# A minibinder against the SOCS5 SH2 domain

The target was the SH2 domain of bovine suppressor of cytokine signaling 5 (SOCS5).

Target sequence: CYWGVMDRYEAEALLEGKPEGTFLLRDSAQEDYLFSVSFRRYNRSLHARIEQWNHNFSFDAHDPCVFHSSTVTGLLEHYKDPSSCMFFEPLLTISL

Starting binder: PPSPDEEAVFLFVDEEDAETRADYEAALRRTEELLRRPGVPRRTRAGLRRLRRRYRRILRAMQ

Co-folded model of the target and the binder:
């Protein structure tokens, strides 16, 4: 599911028309972050930065109520199930 | 118009060029607007409160 160097517009082209929860992992375009996910939710392509803090990955490094994992794979797996995702969080069900 | 859930998604999960203080101020304002709407479902309201807390934290760190 890791696609390497890719900007968000290339990710959007790959995700166009794909079902809810289809996602890919890519390099972040922003210097302060290593990775981003691009995914389908609400009939659109959306993007989220993966934050890293204190050896853990999450989508909000400074909120202890948000899920954290020591691995990127573990983070992505947590968001596979819609019941594990707030409405504003990524939905990562089907790896592209 | 999009539901509060859909409107809030752009503010939290969307990746853009480096976010500025003005971007986070706009995101906070929009979150607060959504929280003022009548009939906001309980789960949505809880999520919006989490987003408001996040944006307030980020803005404090930028001062």
């Amino acid at each position: 599911c890791y696609w390497g160097v890719m900007d968000r517009y290339e990710a959007e082209a790959l995700l166009e028309g794909k079902p809810e929860g289809t996602f890919l992992l890519r390099d972040s375009a922003q210097e302060d972050y290593l990775f981003s996910v691009s995914f389908r939710r609400y009939n659109r392509s959306l993007h989220a930065r993966i934050e890293q803090w204190n050896h853990n990955f999450s989508f909000d490094a400074h909120d202890p109520c948000v899920f954290h994992s020591s691995t990127v794979t573990g983070l992505l797996e947590h968001y596979k199930d819609p019941s594990s995702c707030m409405f504003f969080e990524p939905l990562l069900t089907i790896s592209l | 118009p999009p539901s509060p859930d859909e409107e809030a998604v752009f503010l939290f999960v969307d990746e853009e060029d480096a976010e500025t203080r003005a971007d986070y101020e706009a995101a906070l304002r929009r979150t607060e607007e959504l929280l003022r709407r009548p009939g906001v479902p309980r789960r949505t309201r809880a999520g919006l409160r989490r987003l408001r807390r996040r944006y307030r934290r980020i803005l404090r760190a930028m001062q």

All structures and outcomes described here were predicted by computation, not measured.

## Binder helices 1 and 3

Trial 1 combined V13M, G47M and R54M. Binder Val13 had rested against target Phe39 and Glu89, and binder Gly47 had grazed target Met86, Phe87 and Phe88. Binder Arg54 had formed salt bridges with target Glu51 and Asp60. With these changes, predicted binding weakened greatly, and they were dropped. The binder could not be placed reliably, so no contacts explained the loss.

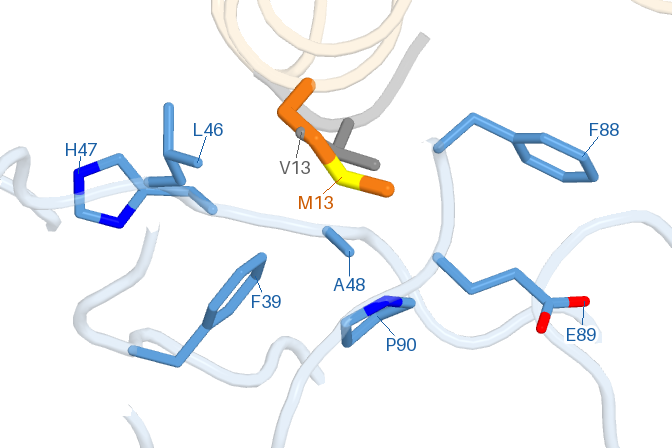
V13M among target Phe39, Leu46, His47, Phe88 and Glu89, with the old side chain gray, the new one orange and the target's residues blue. Dashes in these pictures mark polar contacts in a single prediction; the text goes by what most predictions agree on, which may be fewer bonds.

Trial 2 made L51A in helix 3, where the leucine had leaned on target Phe88. When it was introduced, the computed verdict for binding was impairment. The alanine made no lasting contact, probably being too short to reach the ring. Leucine stayed.

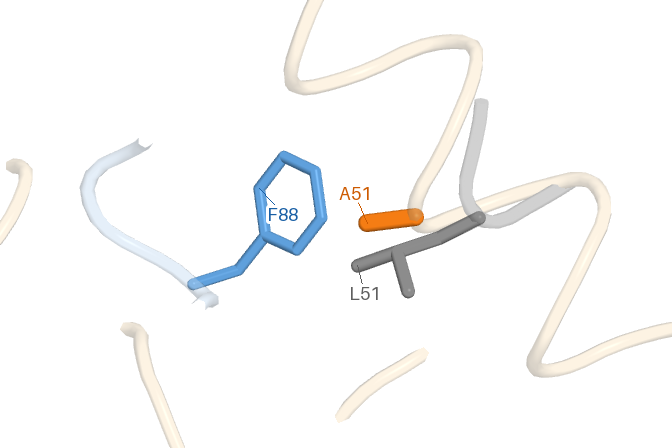
L51A beside target Phe88.

Trial 3 combined D14N, G47D and R54Y. Binder Asp14 had paired with target Arg8 and shared a backbone hydrogen bond with target His47, while binder Gly47 and Arg54 sat as before. The modelled complex was likely looser than with the starting design, which was retained. No dependable binding pose emerged, leaving the cause open.

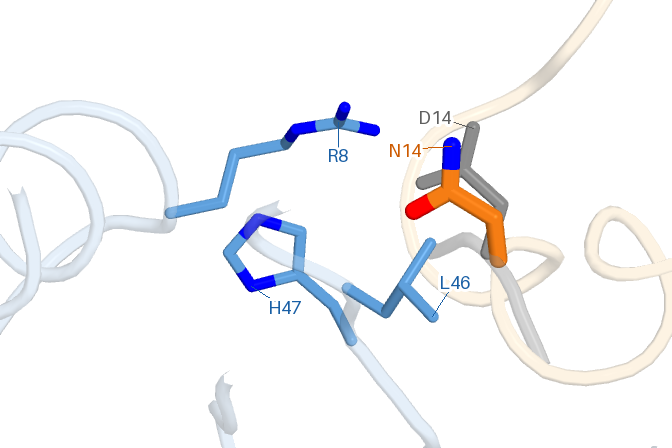
D14N near target Arg8, Leu46 and His47.

## Helix 1 along the target's His47 strand

Trial 4 paired F10Y with E15Q. Binder Phe10 had touched target Arg44. Binder Glu15 had formed a salt bridge with target Arg26 and hydrogen bonds with target Ser28, Ala29, Ser36 and His47. Relative to the best design so far, the pair made the predicted interaction stronger, and both were kept.

Binder Tyr10 reached target Leu46 as well as Arg44, while binder Gln15 traded the glutamate's contacts for a backbone hydrogen bond with target Arg49. Binder Glu16 now touched target His47, and binder Asp14 lost target Arg8. This suggested that helix 1 had settled differently, though neither change could be credited alone.

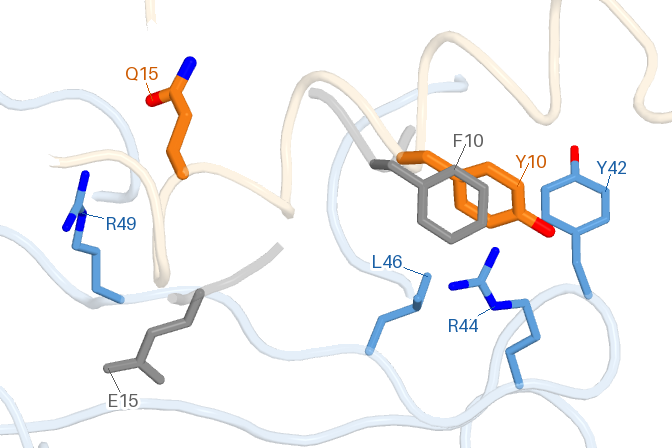
E15Q and F10Y near target Tyr42, Arg44, Leu46 and Arg49, with the old binder overlaid on the new pose.

Trial 5 combined D5E, V13S and D17A. Binder Asp5 had touched target Phe87, binder Val13 had nestled among target Phe39, Leu46 and Ala48, and binder Asp17 had paired with target Arg8. With these changes, predicted binding improved, and all were carried forward.

Binder Glu5 still touched target Phe87, and binder Ala17 only brushed the surface. Binder Ser13 lay against target Leu46 and hydrogen-bonded to the backbone of target His47, while binder Glu16 gained packing against target Ser36 and Ala48. A small polar residue at position 13 may have suited the strand's exposed backbone, but its effect was not isolated.

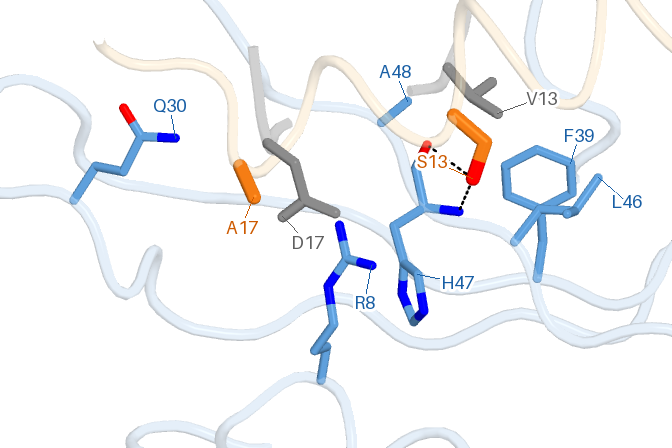
V13S and D17A among target Arg8, Gln30, Phe39, Leu46, His47 and Ala48.

Trial 6 combined S13A, E16A and T44S. Binder Ser13 had bonded to the strand, and binder Thr44 had touched target Phe87. Binder Glu16 had formed salt bridges with target Arg8 and Arg26 and a hydrogen bond with target Ser36. Once these changes were introduced, the predicted verdict was severe impairment, and they were discarded.

Binder Ser44 kept its contact, but Ala13 lost the hydrogen bond and Ala16 merely skimmed target Arg8. Removing these polar interactions was the likely cost.

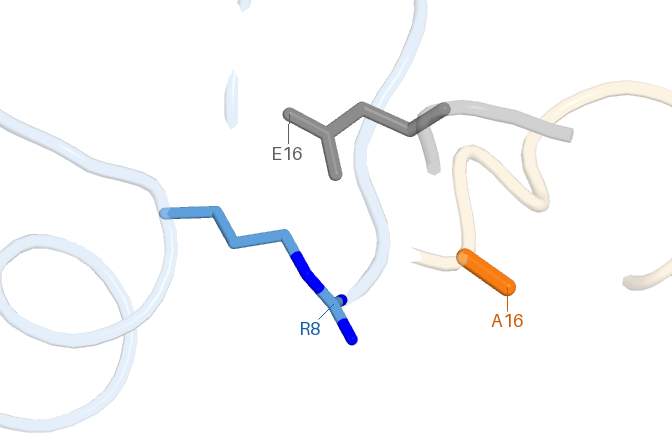
E16A beside target Arg8, with the old binder overlaid on the new pose.

Trial 7 combined Y10V, S13A and Y24F. Binder Tyr10 had spanned target Tyr42, Arg44 and Leu46, while binder Ser13 and Tyr24 had hydrogen-bonded to target His47 and Arg49, respectively. The modelled complex was likely far looser than with the best design so far, so none was kept. Binder Val10 reached only target Arg44, and both hydrogen bonds vanished with the hydroxyl groups. Any of these losses could have contributed.

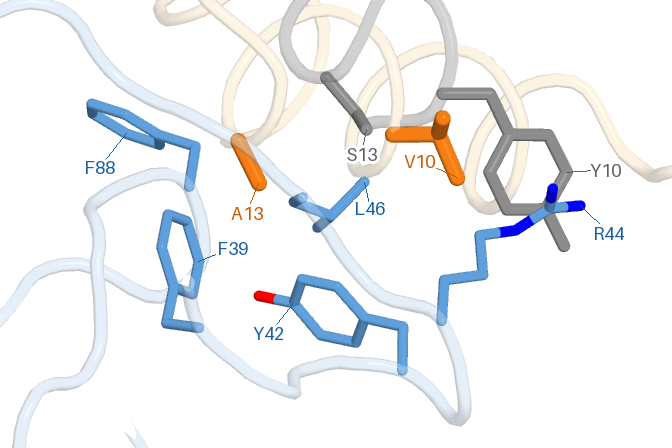
S13A and Y10V near target Phe39, Tyr42, Arg44 and Leu46, with the old binder overlaid on the new pose.

## Side chains across the three helices

Trial 8 made R54H. The arginine had bridged target Glu51 and Asp60, despite lying near the like-charged target Arg49. Relative to the best design so far, the change made the computed interaction much weaker. Histidine hydrogen-bonded to target Asp60 but formed neither salt bridge, suggesting that this acidic patch needed a long, positive side chain. Arginine stayed.

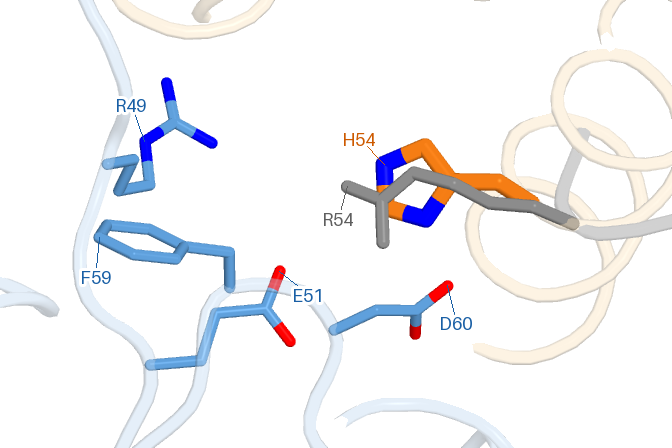
R54H among target Arg49, Glu51, Phe59 and Asp60.

Trial 9 made F12D, replacing a ring that had lain against target Phe88. With F12D, predicted binding weakened sharply, and it was dropped. The aspartate instead paired with target Arg8 and touched target His47, while binder Tyr10 lost target Tyr42 and Arg44. The new charge apparently drew helix 1 out of position without making up for the lost aromatic packing.

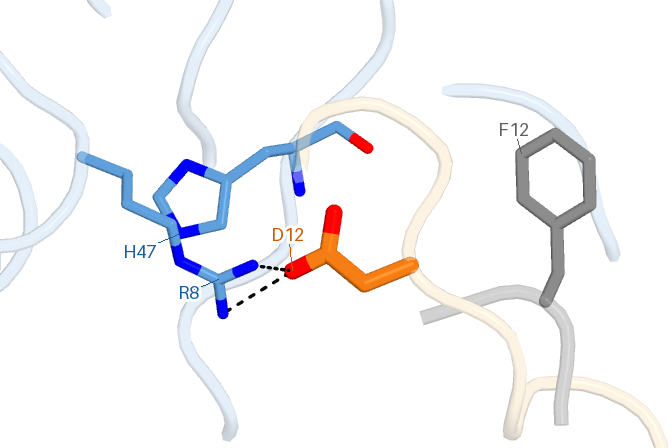
F12D near target Arg8 and His47, with the old binder overlaid on the new pose.

Trial 10 paired Y10L with A17N. Binder Tyr10 had covered target Tyr42, Arg44 and Leu46, whereas binder Ala17 had scarcely met target Arg8 and Gln30. When the pair was introduced, the computed verdict was heavy impairment, and both were discarded.

Binder Asn17 engaged target Arg8 and Gln30 more closely, but binder Leu10 retained only target Arg44. Like valine, leucine probably lacked the breadth of a tyrosine ring, although neither was tested alone.

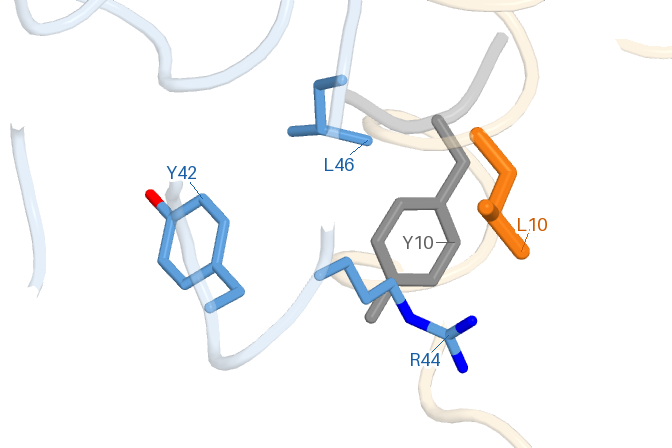
Y10L beside target Tyr42, Arg44 and Leu46.

Trial 11 made A26D in helix 2, where the alanine had no persistent contact with the target. The modelled complex was likely tighter than with the best design so far, and the change was kept. The aspartate also stayed clear of the target, so contacts did not explain the gain.

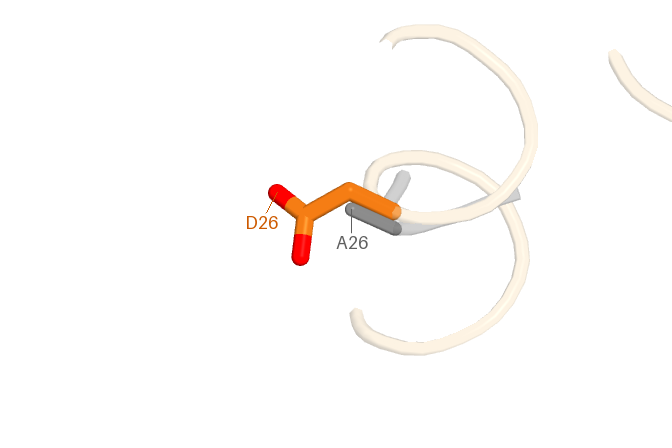
A26D, with no target residue close enough to be drawn.

Trial 12 combined E6Y, F12Y and G47V. Binder Glu6 had touched target Tyr42, binder Phe12 had met target Phe88, and binder Gly47 had skirted the target's Met86 to Phe88 loop. With these changes, predicted binding weakened greatly, and none was retained.

Both tyrosines preserved the old contacts, and binder Tyr12 added a hydrogen bond to the backbone of target Phe59. Binder Val47 pressed against target Phe87 and Phe88, while binder Ala8 lost target Phe87. Added bulk may have crowded the loop, but the contacts gave no clear explanation.

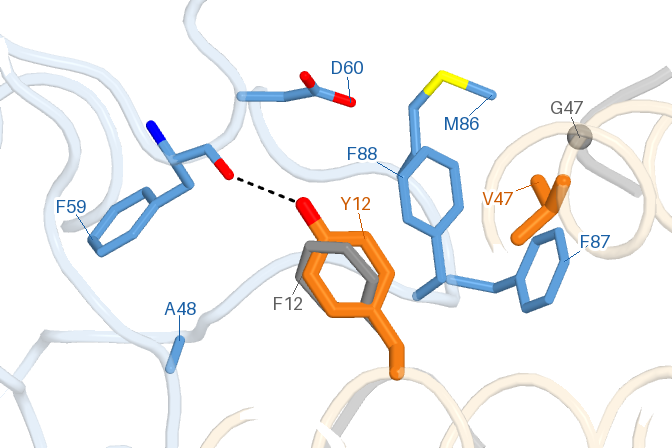
F12Y and G47V among target Phe59, Asp60, Met86, Phe87 and Phe88.

Trial 13 made R53P, replacing an arginine that had formed a salt bridge with target Asp63. Relative to the best design so far, it made the predicted interaction far weaker and was dropped. Proline held no steady contact. Besides removing the charge, it probably disturbed helix 3, since proline cannot donate a backbone hydrogen bond.

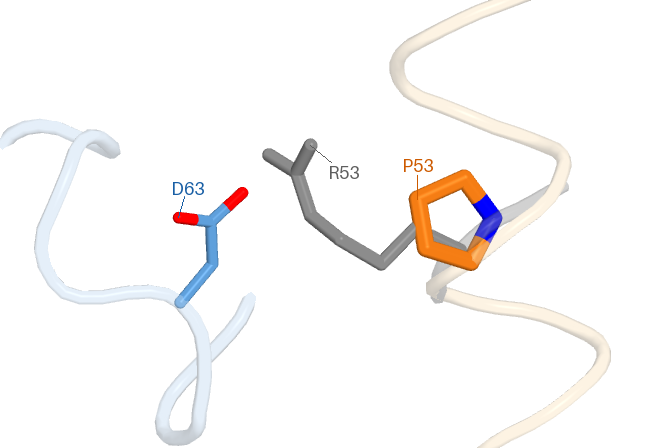
R53P beside target Asp63.

## Helix 1 from Glu6 to Ala17

Trial 14 paired A8S with E16D. Binder Ala8 had touched target Phe87, and binder Glu16 had reached into the pocket of target Arg8, Arg26 and Ser36. Once the pair was introduced, the computed verdict was severe impairment, and both were discarded.

Binder Ser8 lost its contact, and binder Asp16 only grazed the pocket. Aspartate kept the charge but was probably too short to use it, though A8S may have shared the cost.

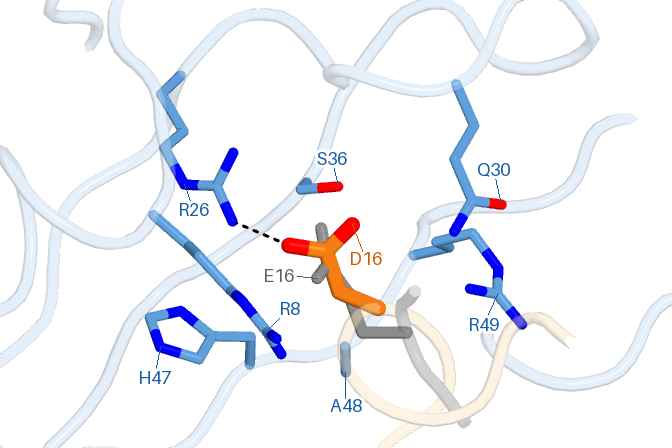
E16D among target Arg8, Arg26, Gln30, Ser36, His47 and Arg49.

Trial 15 made E6F, where the glutamate had rested on target Tyr42. The modelled complex was likely looser than with the best design so far, so glutamate stayed. Phenylalanine touched the same tyrosine, leaving the decline unexplained by contacts.

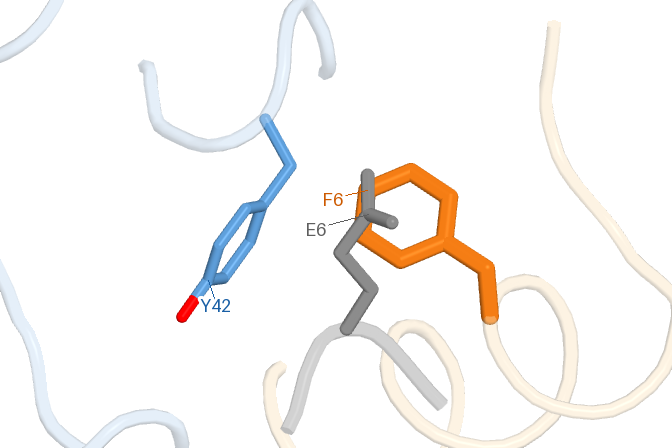
E6F beside target Tyr42, with the old binder overlaid on the new pose.

Trial 16 made E16A alone, replacing the glutamate that had bridged target Arg8 and Arg26. With E16A, predicted binding weakened greatly, and it was dropped. Alanine touched target His47 and made backbone hydrogen bonds with target Arg8 and Arg49, but the salt bridges were gone. Binder Glu6 and Tyr10 also lost target Tyr42, suggesting that the glutamate had helped position the whole helix.

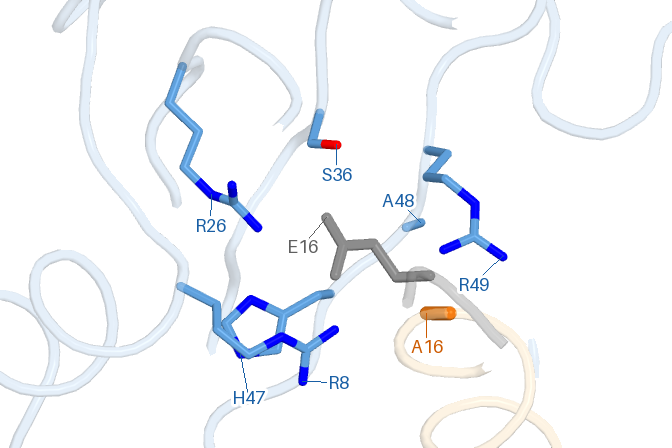
E16A among target Arg8, Arg26, Ser36, His47, Ala48 and Arg49.

Trial 17 paired E16Y with A17D. Binder Glu16 had occupied the basic pocket, and binder Ala17 had made a backbone hydrogen bond with target Gln30. When both were introduced, the predicted verdict was heavy impairment, and neither was kept.

Binder Tyr16 only leaned on target Arg8, while binder Asp17 retained the backbone bond without forming a salt bridge. An acid one position along evidently could not stand in for the glutamate.

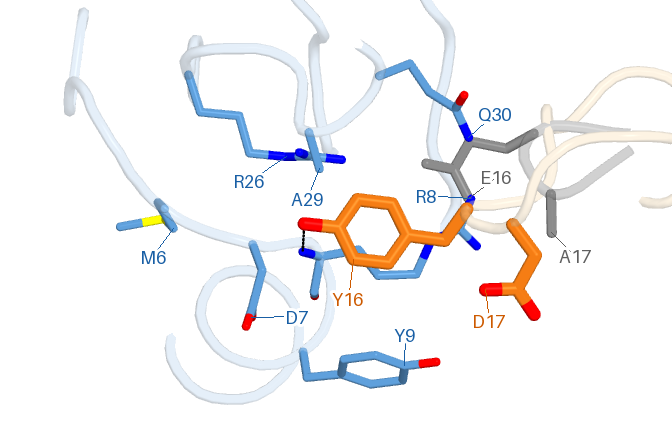
E16Y and A17D near target Arg8, Tyr9, Arg26 and Gln30, with the old binder overlaid on the new pose.

Trial 18 paired S13R with E16L. Binder Ser13 had contacted target Leu46 and His47, and binder Glu16 had held target Arg8 and Arg26. The modelled complex was likely much looser than with the best design so far, and the pair was dropped.

Binder Arg13 lay against target Arg44, and binder Leu16 sat on target Leu46, outside the pocket. Charge repulsion and the missing salt bridges plausibly both contributed.

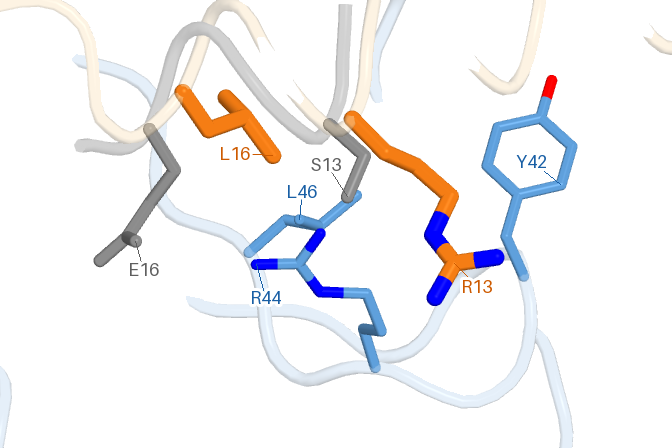
E16L and S13R near target Tyr42, Arg44 and Leu46, with the old binder overlaid on the new pose.

## The whole interface

The best design overall carried D5E, F10Y, V13S, E15Q, D17A and A26D. It was predicted to bind far better than the start, and its interface was modelled with confidence.

Final binder: PPSPEEEAVYLFSDQEAAETRADYEDALRRTEELLRRPGVPRRTRAGLRRLRRRYRRILRAMQ

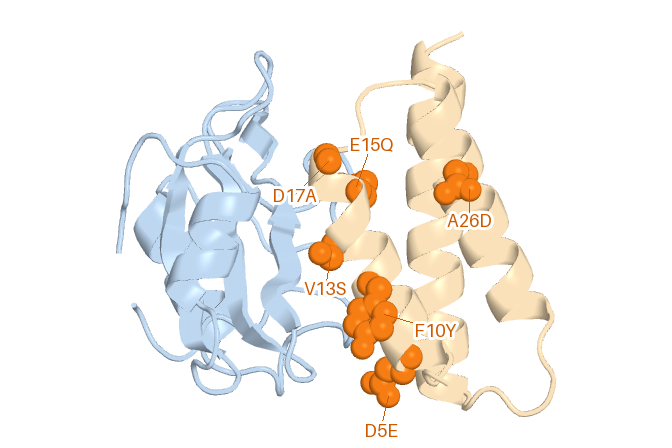
The final complex, with the target pale blue, the binder pale orange and the side chains that differ from the start as orange spheres.

On helix 1, the predictions favored glutamate at binder position 16, with the charge and reach to meet target Arg8, Arg26 and Ser36. On evidence from combined changes, they also favored a small hydrogen-bonding serine at position 13 against the backbone of target His47, and a broad tyrosine at position 10 across target Tyr42, Arg44 and Leu46.

Elsewhere they favored hydrophobic binder Phe12 and Leu51 against target Phe88, and long, positive binder Arg53 and Arg54 facing target Glu51, Asp60 and Asp63. Binder Arg50 and Arg57 joined that acidic patch but were never varied.

The predictions disfavored shortening or neutralizing binder Glu16, trimming binder Leu51, and placing an acid at position 12, an aromatic ring at position 6 or proline at position 53. Every design that enlarged binder Gly47 also fared worse, always alongside other changes, so glycine remained the safer choice beside target Phe87 and Phe88.